# Mutating a nanobody against bacterial D-aminoacyl-tRNA deacylase

Target, bacterial D-aminoacyl-tRNA deacylase: MRVLIQRVRSASVSVYGERIGSIGNGALLFVGFTHRDCEKAVTELASKTVNLRIFPDEQGRLQHSLIDVGGEILAVPQFTLYASTNRGRRPDFTHALAPDQASDLFDKFVFALDRVANRPIATGKFGTDMKVNLENDGPFTVMLAREPTD

Starting nanobody, numbered sequentially along the chain: QVQLQESGGGLVQTGGSLRLSCKASGRTFIQLNMAWSRQAPGKQREFVASIEDIERKTYYSGSVKGRFTVSRDNAKETVYLQMNDLKPEDSAVYYCAAKRSSTYLRNIDKYLYWGRGTQVTVSS

Backbone model:
């Protein structure tokens, strides 16, 4: 399971010309799943995301989490985080979890975020053509991962 | 945190009608697929109806199809269940449920958010 975190001043997602999720200051999350990802990975990465110190204090040191600053969260499903680029010029996506299973895990991830953040979580829509807008704040981008063990 | 609150339950005679409402808290309602389930005493919880978040496609159990109508009002962040031609076997606690995934919308075990329920009693 991979979570790409972008610190934002604003972000939004639109589907079929309708804005279905929008946030101000906080984080945009792109979330991808792979084969054998478990619910434990979901709950651990949800907790790690909201507690990670990615916001600066008054001295510019990264001391504050999403919870500490009351940051908003927009979670967007992104299976292409599991793209393989090892062969040729066309990305391969065979490592991405099948759509129905990934959709259910994404729902559980958002549910876990909702409980840990104790605030509404904005989301994209799994399996749709999404238009994502953001203003990255910093910039600041970091990837969290928990890969399945063999 | 998504919270669901049902209302509109009560006592009604056979052949009567009731309208249930479920208010969702927060700004995320437009991303939620909504469902109604029910549980009668001594029985398993069962699927009643569901409505999709974006395309608003509706699904019904065979036992309520043609009698019940699910609908949603995104501006009020509310899902409704209009229950017509009520029968004694419709007596149950009715629960509102929600999930973001659009898979398996008839499978009540896949829903993650749940209300506390509202009692519907249909007298003979």
């Amino acid at each position: 399971m991979r979570v790409l975190i972008q610190r934002v001043r604003s972000a939004s997602v639109s589907v079929y010309g309708e804005r279905i999720g929008s946030i101000g200051n906080g984080a945009l999350l792109f979330v991808g799943f792979t084969h054998r990802d478990c619910e434990k990975a979901v709950t651990e990465l949800a907790s790690k995301t909201v507690n990670l110190r990615i916001f600066p204090d008054e001295q510019g040191r990264l001391q504050h989490s999403l919870i500490d600053v009351g940051g908003e969260i927009l979670a967007v499903p992104q299976f292409t985080l599991y793209a393989s680029t090892n062969r040729g010029r066309r990305p391969d996506f065979t490592h991405a979890l099948a759509p129905d299973q990934a959709s259910d895990l994404f729902d559980k991830f958002v549910f876990a975020l909702d409980r840990v953040a104790n605030r509404p979580i904005a989301t994209g829509k799994f399996g749709t053509d999404m238009k994502v807008n953001l203003e990255n704040d910093g910039p600041f981008t970091v990837m969290l991962a928990r890969e399945p063990t063999d | 945190q998504v919270q669901l609150q049902e209302s509109g339950g009560g006592l009604v005679q056979t052949g009567g009608s009731l309208r249930l409402s479920c208010k969702a808290s927060g700004r995320t309602f437009i991303q939620l697929n909504m469902a109604w389930s029910r549980q009668a005493p001594g029985k398993q919880r069962e699927f009643v109806a569901s409505i999709e978040d974006i395309e608003r496609k509706t699904y019904y159990s065979g036992s309520v199809k043609g009698r019940f109508t699910v609908s949603r009002d995104n501006a009020k962040e509310t899902v409704y269940l209009q229950m017509n031609d009520l029968k004694p076997e419709d007596s149950a606690v009715y629960y509102c449920a929600a999930k973001r995934s659009s898979t398996y919308l008839r499978n009540i075990d896949k829903y993650l958010y749940w209300g506390r329920g509202t009692q519907v009693t249909v007298s003979s």

All structures and binding outcomes here were predicted by computer rather than measured.

## N33E

The binder's N33, in CDR1, only grazed the target's K125. Predicted binding with N33E worsened sharply, and the starting design remained the incumbent. No reliable pose emerged, so the cause was unclear, but a nearby lysine evidently did not guarantee a useful salt bridge.

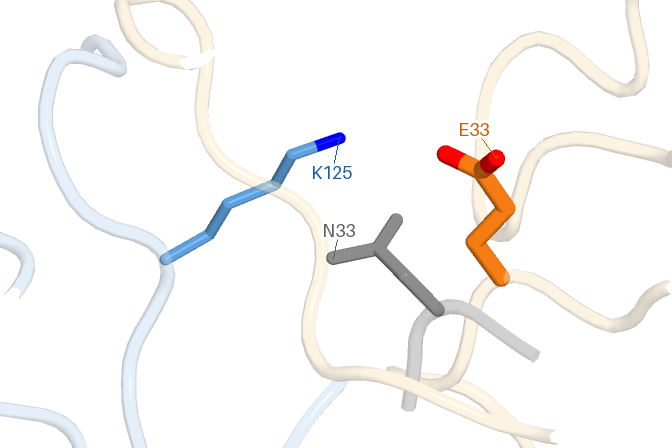
N33E beside the target's K125, with the old side chain gray, the new one orange and target residues blue. Dashes in these pictures mark polar contacts in a single prediction; the text counts only contacts that most of the models share.

## Q31N and R100Y

The binder's Q31, in CDR1, hydrogen-bonded to the target's I20 and T123. R100, in CDR3, packed against V110 and T123 and hydrogen-bonded to D107, I121 and K125. Together, the mutations pushed predicted binding upward, and this design became the incumbent.

N31 kept the bonds to the target's backbone, while Y100 kept the packing without arginine's hydrogen bonds. The binder's K99 gained a salt bridge to D107. An aromatic ring may suit the partly nonpolar V110 and T123 surface, though neither mutation was tested alone.

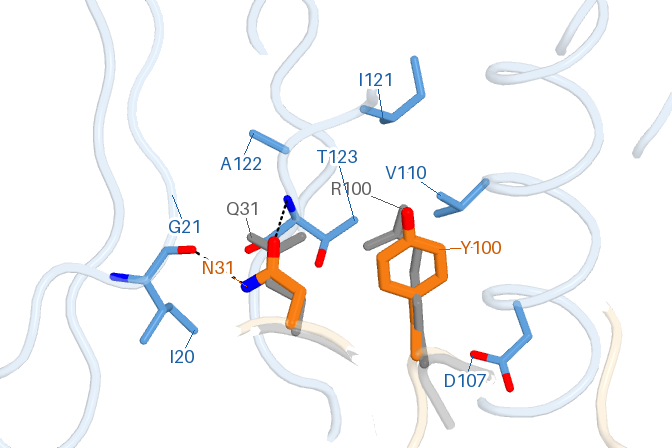
Q31N and R100Y with the target's I20, D107, V110, I121 and T123.

## T103L and Y113L

In CDR3, T103 hydrogen-bonded to the target's S103, while Y113 packed against the target's F111 and hydrogen-bonded to D114. Engineered into the incumbent, the pair greatly loosened modelled binding and was dropped.

L103 merely brushed the target, L113 kept only the F111 contact, and the K99 salt bridge disappeared. Leucine's side chain cannot hydrogen-bond, which may have mattered at either site.

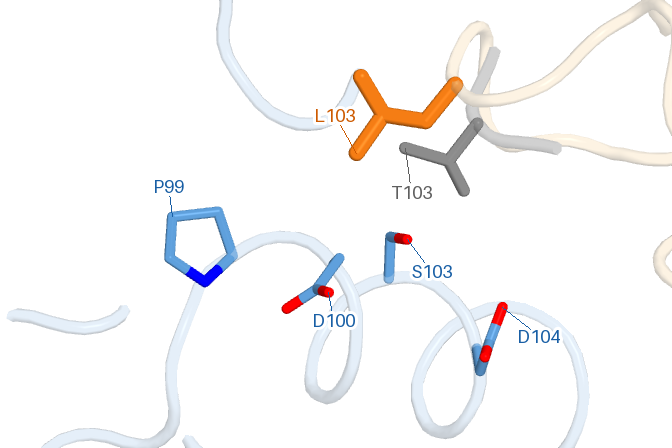
T103L near the target's P99, D100, S103 and D104.

## Y100Q and S102W

The binder's Y100 lay against the target's V110 and T123, and S102 hydrogen-bonded to K125. With both replaced, the binder was predicted to bind far more loosely, so the incumbent stayed. There was no trustworthy pose to inspect. Losing the ring, crowding the serine's site with tryptophan, or both could have been responsible.

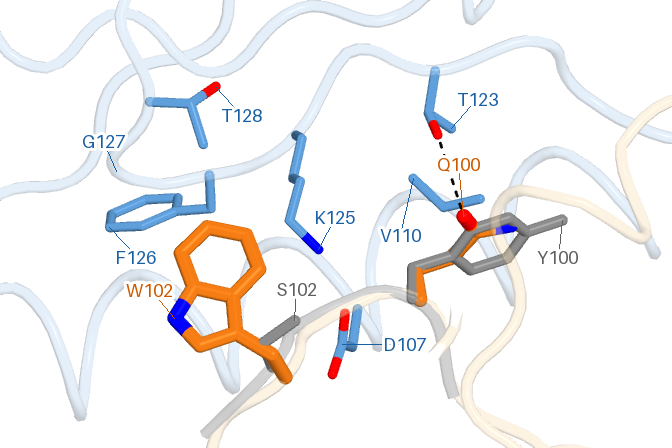
Y100Q and S102W with the target's V110, T123, K125 and F126.

## Y113R

The binder's Y113 touched F111 and D114 on the target's helix. Computed binding with Y113R worsened, and tyrosine stayed. Arginine still packed against F111 and formed a salt bridge with D114, so lost contacts did not explain the result. A flexible, charged chain may fit here less well than tyrosine's rigid ring.

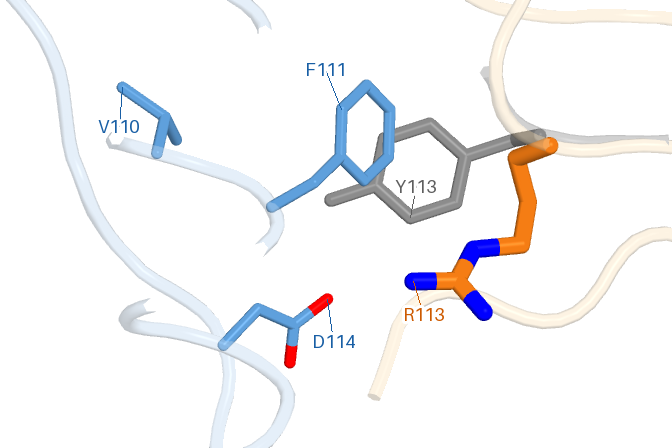
Y113R beside the target's V110, F111 and D114.

## R27Y and Y104M

R27, in CDR1, formed a salt bridge with the target's E72. Y104, in CDR3, packed against and hydrogen-bonded to the target's D100. This pair pushed predicted binding downward and was discarded.

Y27 barely reached P120, and M104 kept only the packing. Both polar interactions had gone, with the salt bridge a plausible but unproven source of the decline.

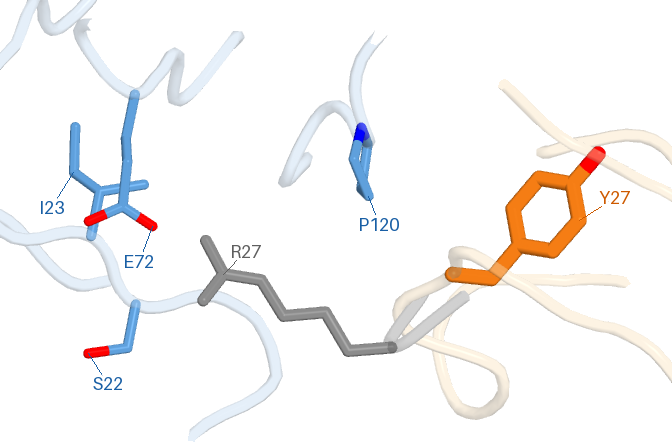
R27Y near the target's S22, I23, E72 and P120.

## T28I and S101R

T28, in CDR1, rested on the target's P120 and I121. S101, in CDR3, packed against the target's S103 and hydrogen-bonded to D107. Introduced together, the mutations severely loosened modelled binding and were not kept.

I28 preserved its packing, but R101 hardly touched D107, and the bonds from K99 to D107 and from S102 to K125 vanished. Arginine may have been too long for this site, although I28 could also have contributed.

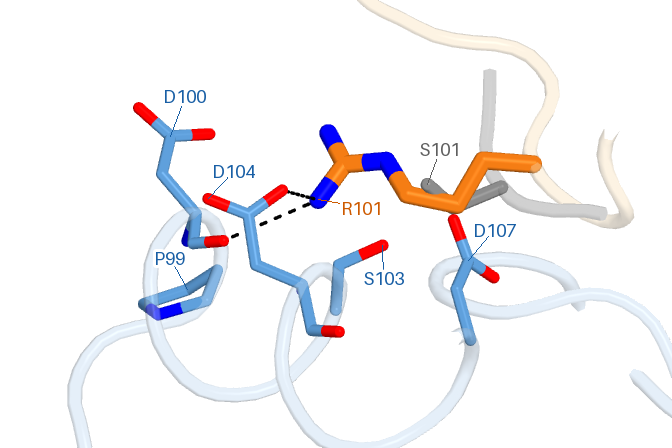
S101R with the target's D100, S103, D104 and D107.

## S101T

The binder's S101 sat against the target's helix, bonding to D107 through both backbone and side chain. Once threonine was adopted, the binder was predicted to bind more tightly, making this the incumbent.

T101 preserved those bonds and added packing against D107 and F126. Threonine keeps the hydroxyl and adds a methyl group, which probably filled a small gap without disturbing the polar contacts.

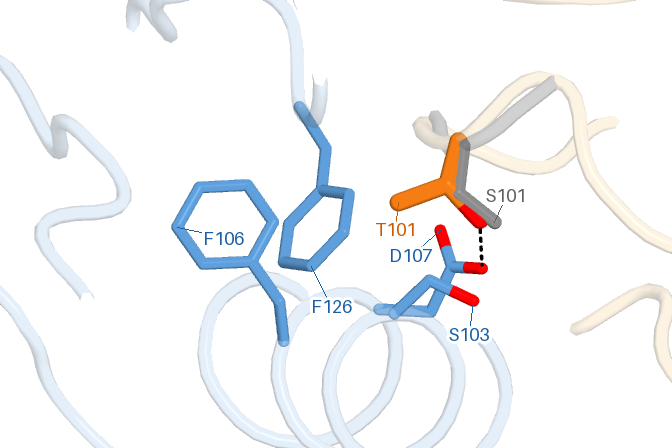
S101T among the target's S103, F106, D107 and F126.

## T103Y

The binder's T103 packed against and hydrogen-bonded to the target's S103. Predicted binding with T103Y improved, and the mutation was carried forward.

Y103 gave up the hydrogen bond but spread across the target's P99, D100, S103 and F126. Proline and phenylalanine make good partners for an aromatic ring, and the broader coverage probably outweighed the lost bond.

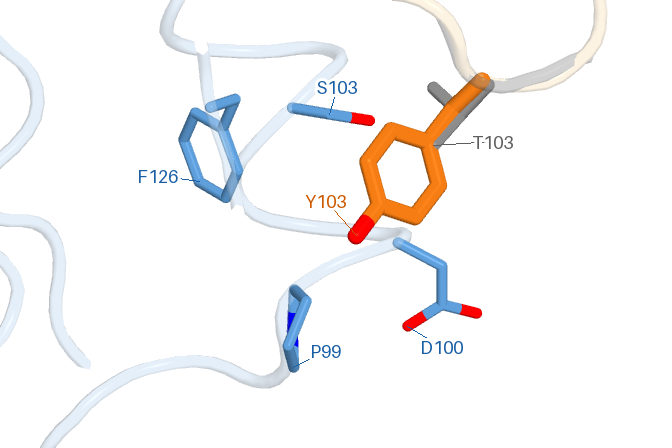
T103Y with the target's P99, D100, S103 and F126.

## Y100D and Y113F

The binder's Y100 packed against V110 and T123, with its backbone now bonded to D107, while Y113 contacted F111 and D114. The double mutation drove computed binding steeply downward and was rejected.

No dependable pose was found. Aspartate would put negative charge near the target's acidic D107 and D114, and phenylalanine would remove the hydroxyl that bonded to D114. Their effects could not be separated.

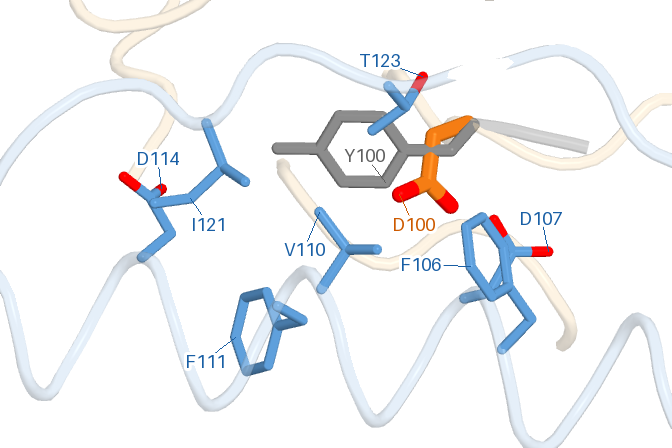
Y100D, overlaid on the earlier design's pose, near the target's D107, V110, D114 and T123.

## Y100F

The binder's Y100 met the target's V110 and T123 with its side chain and D107 with its backbone. Engineered into the incumbent, Y100F loosened predicted binding, so tyrosine remained. Phenylalanine made the same contacts, leaving the decline unexplained. The hydroxyl seemed to matter despite having no identified partner.

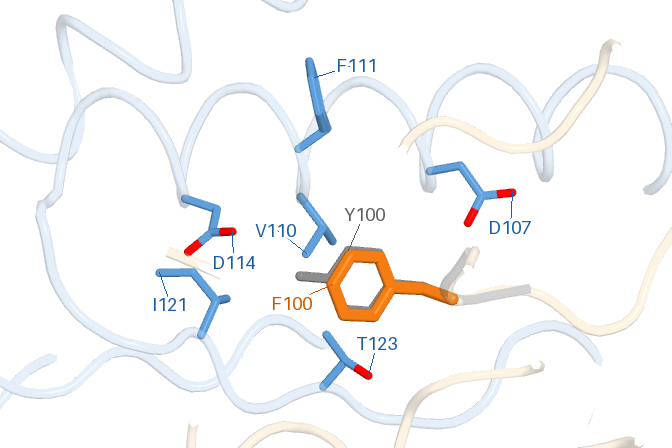
Y100F with the target's D107, V110, I121 and T123.

## Y100T and S102R

The binder's Y100 covered the target's V110 and T123, while S102 hydrogen-bonded to K125. With these substitutions, the binder was expected to bind more loosely, and the incumbent stood.

T100 touched F106 and T123 but lost V110. R102 bonded to the backbone of G127, yet brought its positive charge close to K125. Reduced packing and charge repulsion were both plausible costs.

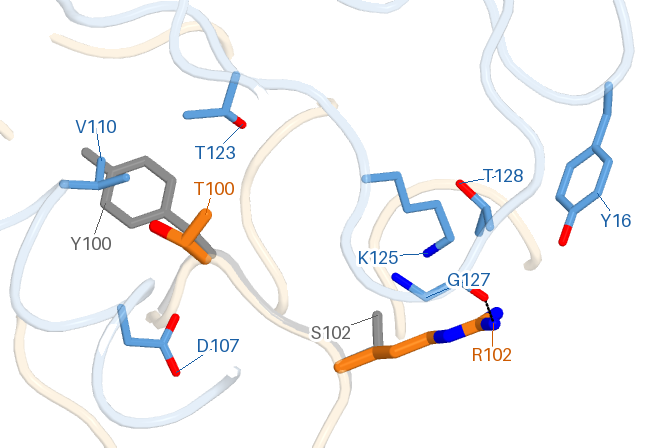
Y100T and S102R with the target's V110, T123, K125 and G127.

## Y104F

The binder's Y104 packed against the target's D100 and hydrogen-bonded to it. Predicted binding with Y104F held about level, and the incumbent was retained. F104 kept the packing without the bond, suggesting that this hydroxyl contributed little. The earlier decline with R27Y and Y104M therefore probably arose from something other than its loss.

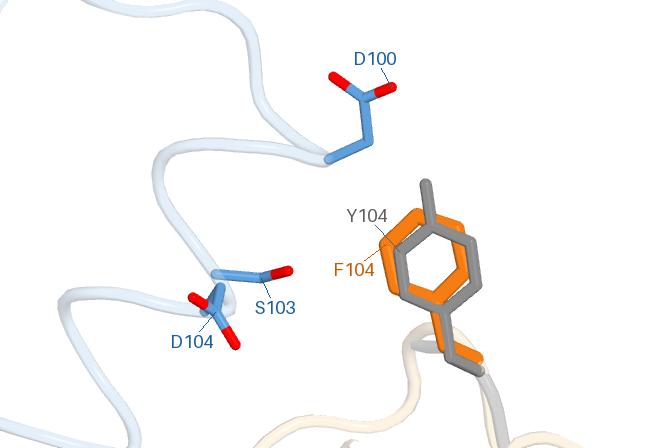
Y104F beside the target's D100, S103 and D104.

## Y113N

The binder's Y113 leaned on the target's F111 while bonding to D114. Y113N pushed modelled binding downward and was set aside. Asparagine still touched F111 but lost the D114 bond, and the neighboring L112 lost its packing on D107. The shorter side chain probably could not span the site as tyrosine did.

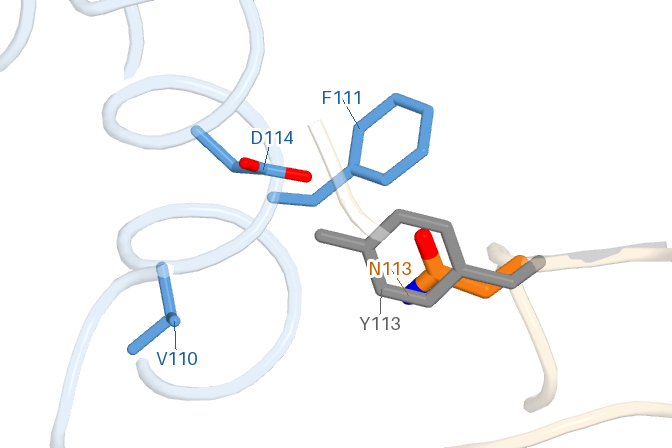
Y113N near the target's V110, F111 and D114.

## Y103R

The binder's Y103 covered the target's P99, D100, S103 and F126. Placed in the incumbent, Y103R roughly preserved predicted binding and was not adopted.

R103 packed against P99 and S103 and lost F126, but formed a salt bridge with D100. Charge pairing apparently compensated for reduced packing, giving this position another workable chemistry.

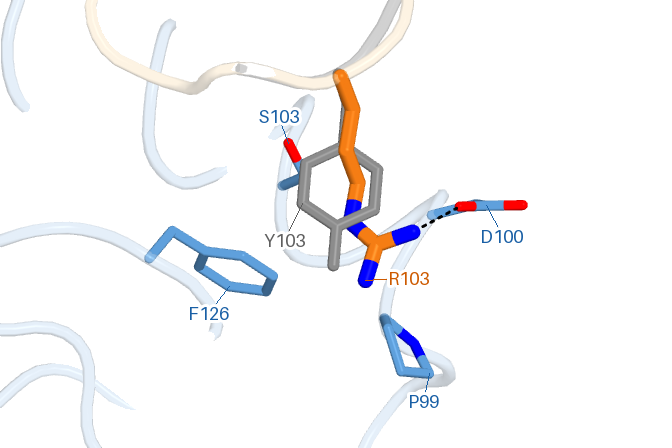
Y103R with the target's P99, D100, S103 and F126.

## Y113W

The binder's Y113 combined packing on the target's F111 with a hydrogen bond to D114. With tryptophan installed, the binder was predicted to bind more loosely, and tyrosine was kept.

W113 retained both interactions and added packing against V110 and D114, so the contacts did not explain the decline. As with arginine and asparagine, the shape may simply have fitted less well than tyrosine's.

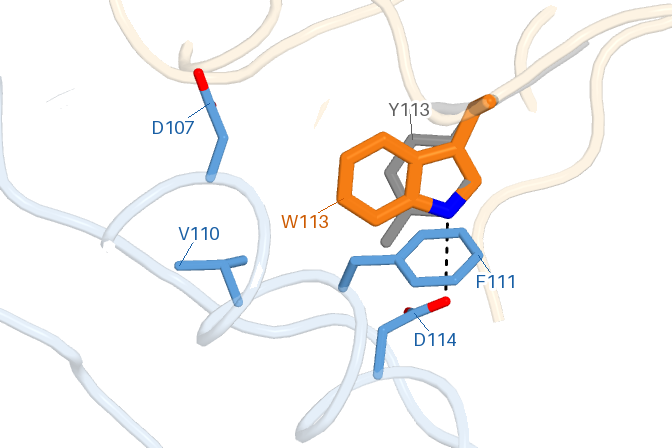
Y113W with the target's D107, V110, F111 and D114.

## The final design and what the target wants

The best design carried Q31N, R100Y, S101T and T103Y. It had a confidently modelled interface and was predicted to bind far better than the starting nanobody.

Final sequence: QVQLQESGGGLVQTGGSLRLSCKASGRTFINLNMAWSRQAPGKQREFVASIEDIERKTYYSGSVKGRFTVSRDNAKETVYLQMNDLKPEDSAVYYCAAKYTSYYLRNIDKYLYWGRGTQVTVSS

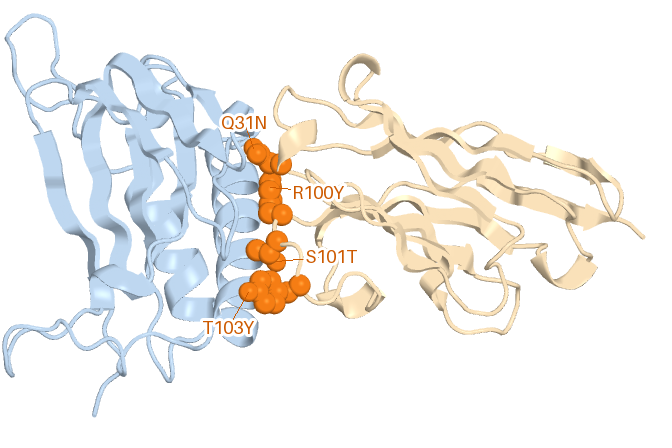
The final complex, with the target pale blue, the binder pale orange and the side chains that differ from the start shown as orange spheres.

The predictions favor a CDR3 laid along the target's helix from P99 to R115. They prefer tyrosine at binder position 100, against V110 and T123, and at 113, between F111 and D114. Position 101 suits threonine, small and able to bond to D107 while reaching F126. Position 103 accepts a large side chain that either packs broadly, like tyrosine, or pairs with D100, like arginine. At 104, tyrosine and phenylalanine serve about equally.

The favored design also pairs the binder's R27, D53, K99 and K110 with the target's E72, K125, D107 and D104, respectively. The binder's N31 and S102 supply hydrogen bonds, while I30, I54 and L112 add nonpolar packing. None of these positions was tested alone.

The predictions argue against glutamate at 33 and against replacing Y100 or Y113, even when the contacts appear to survive. More tentatively, since the evidence came from paired mutations, they discourage bulky residues at 101 and 102, positive charge beside the target's K125, and negative charge at binder position 100.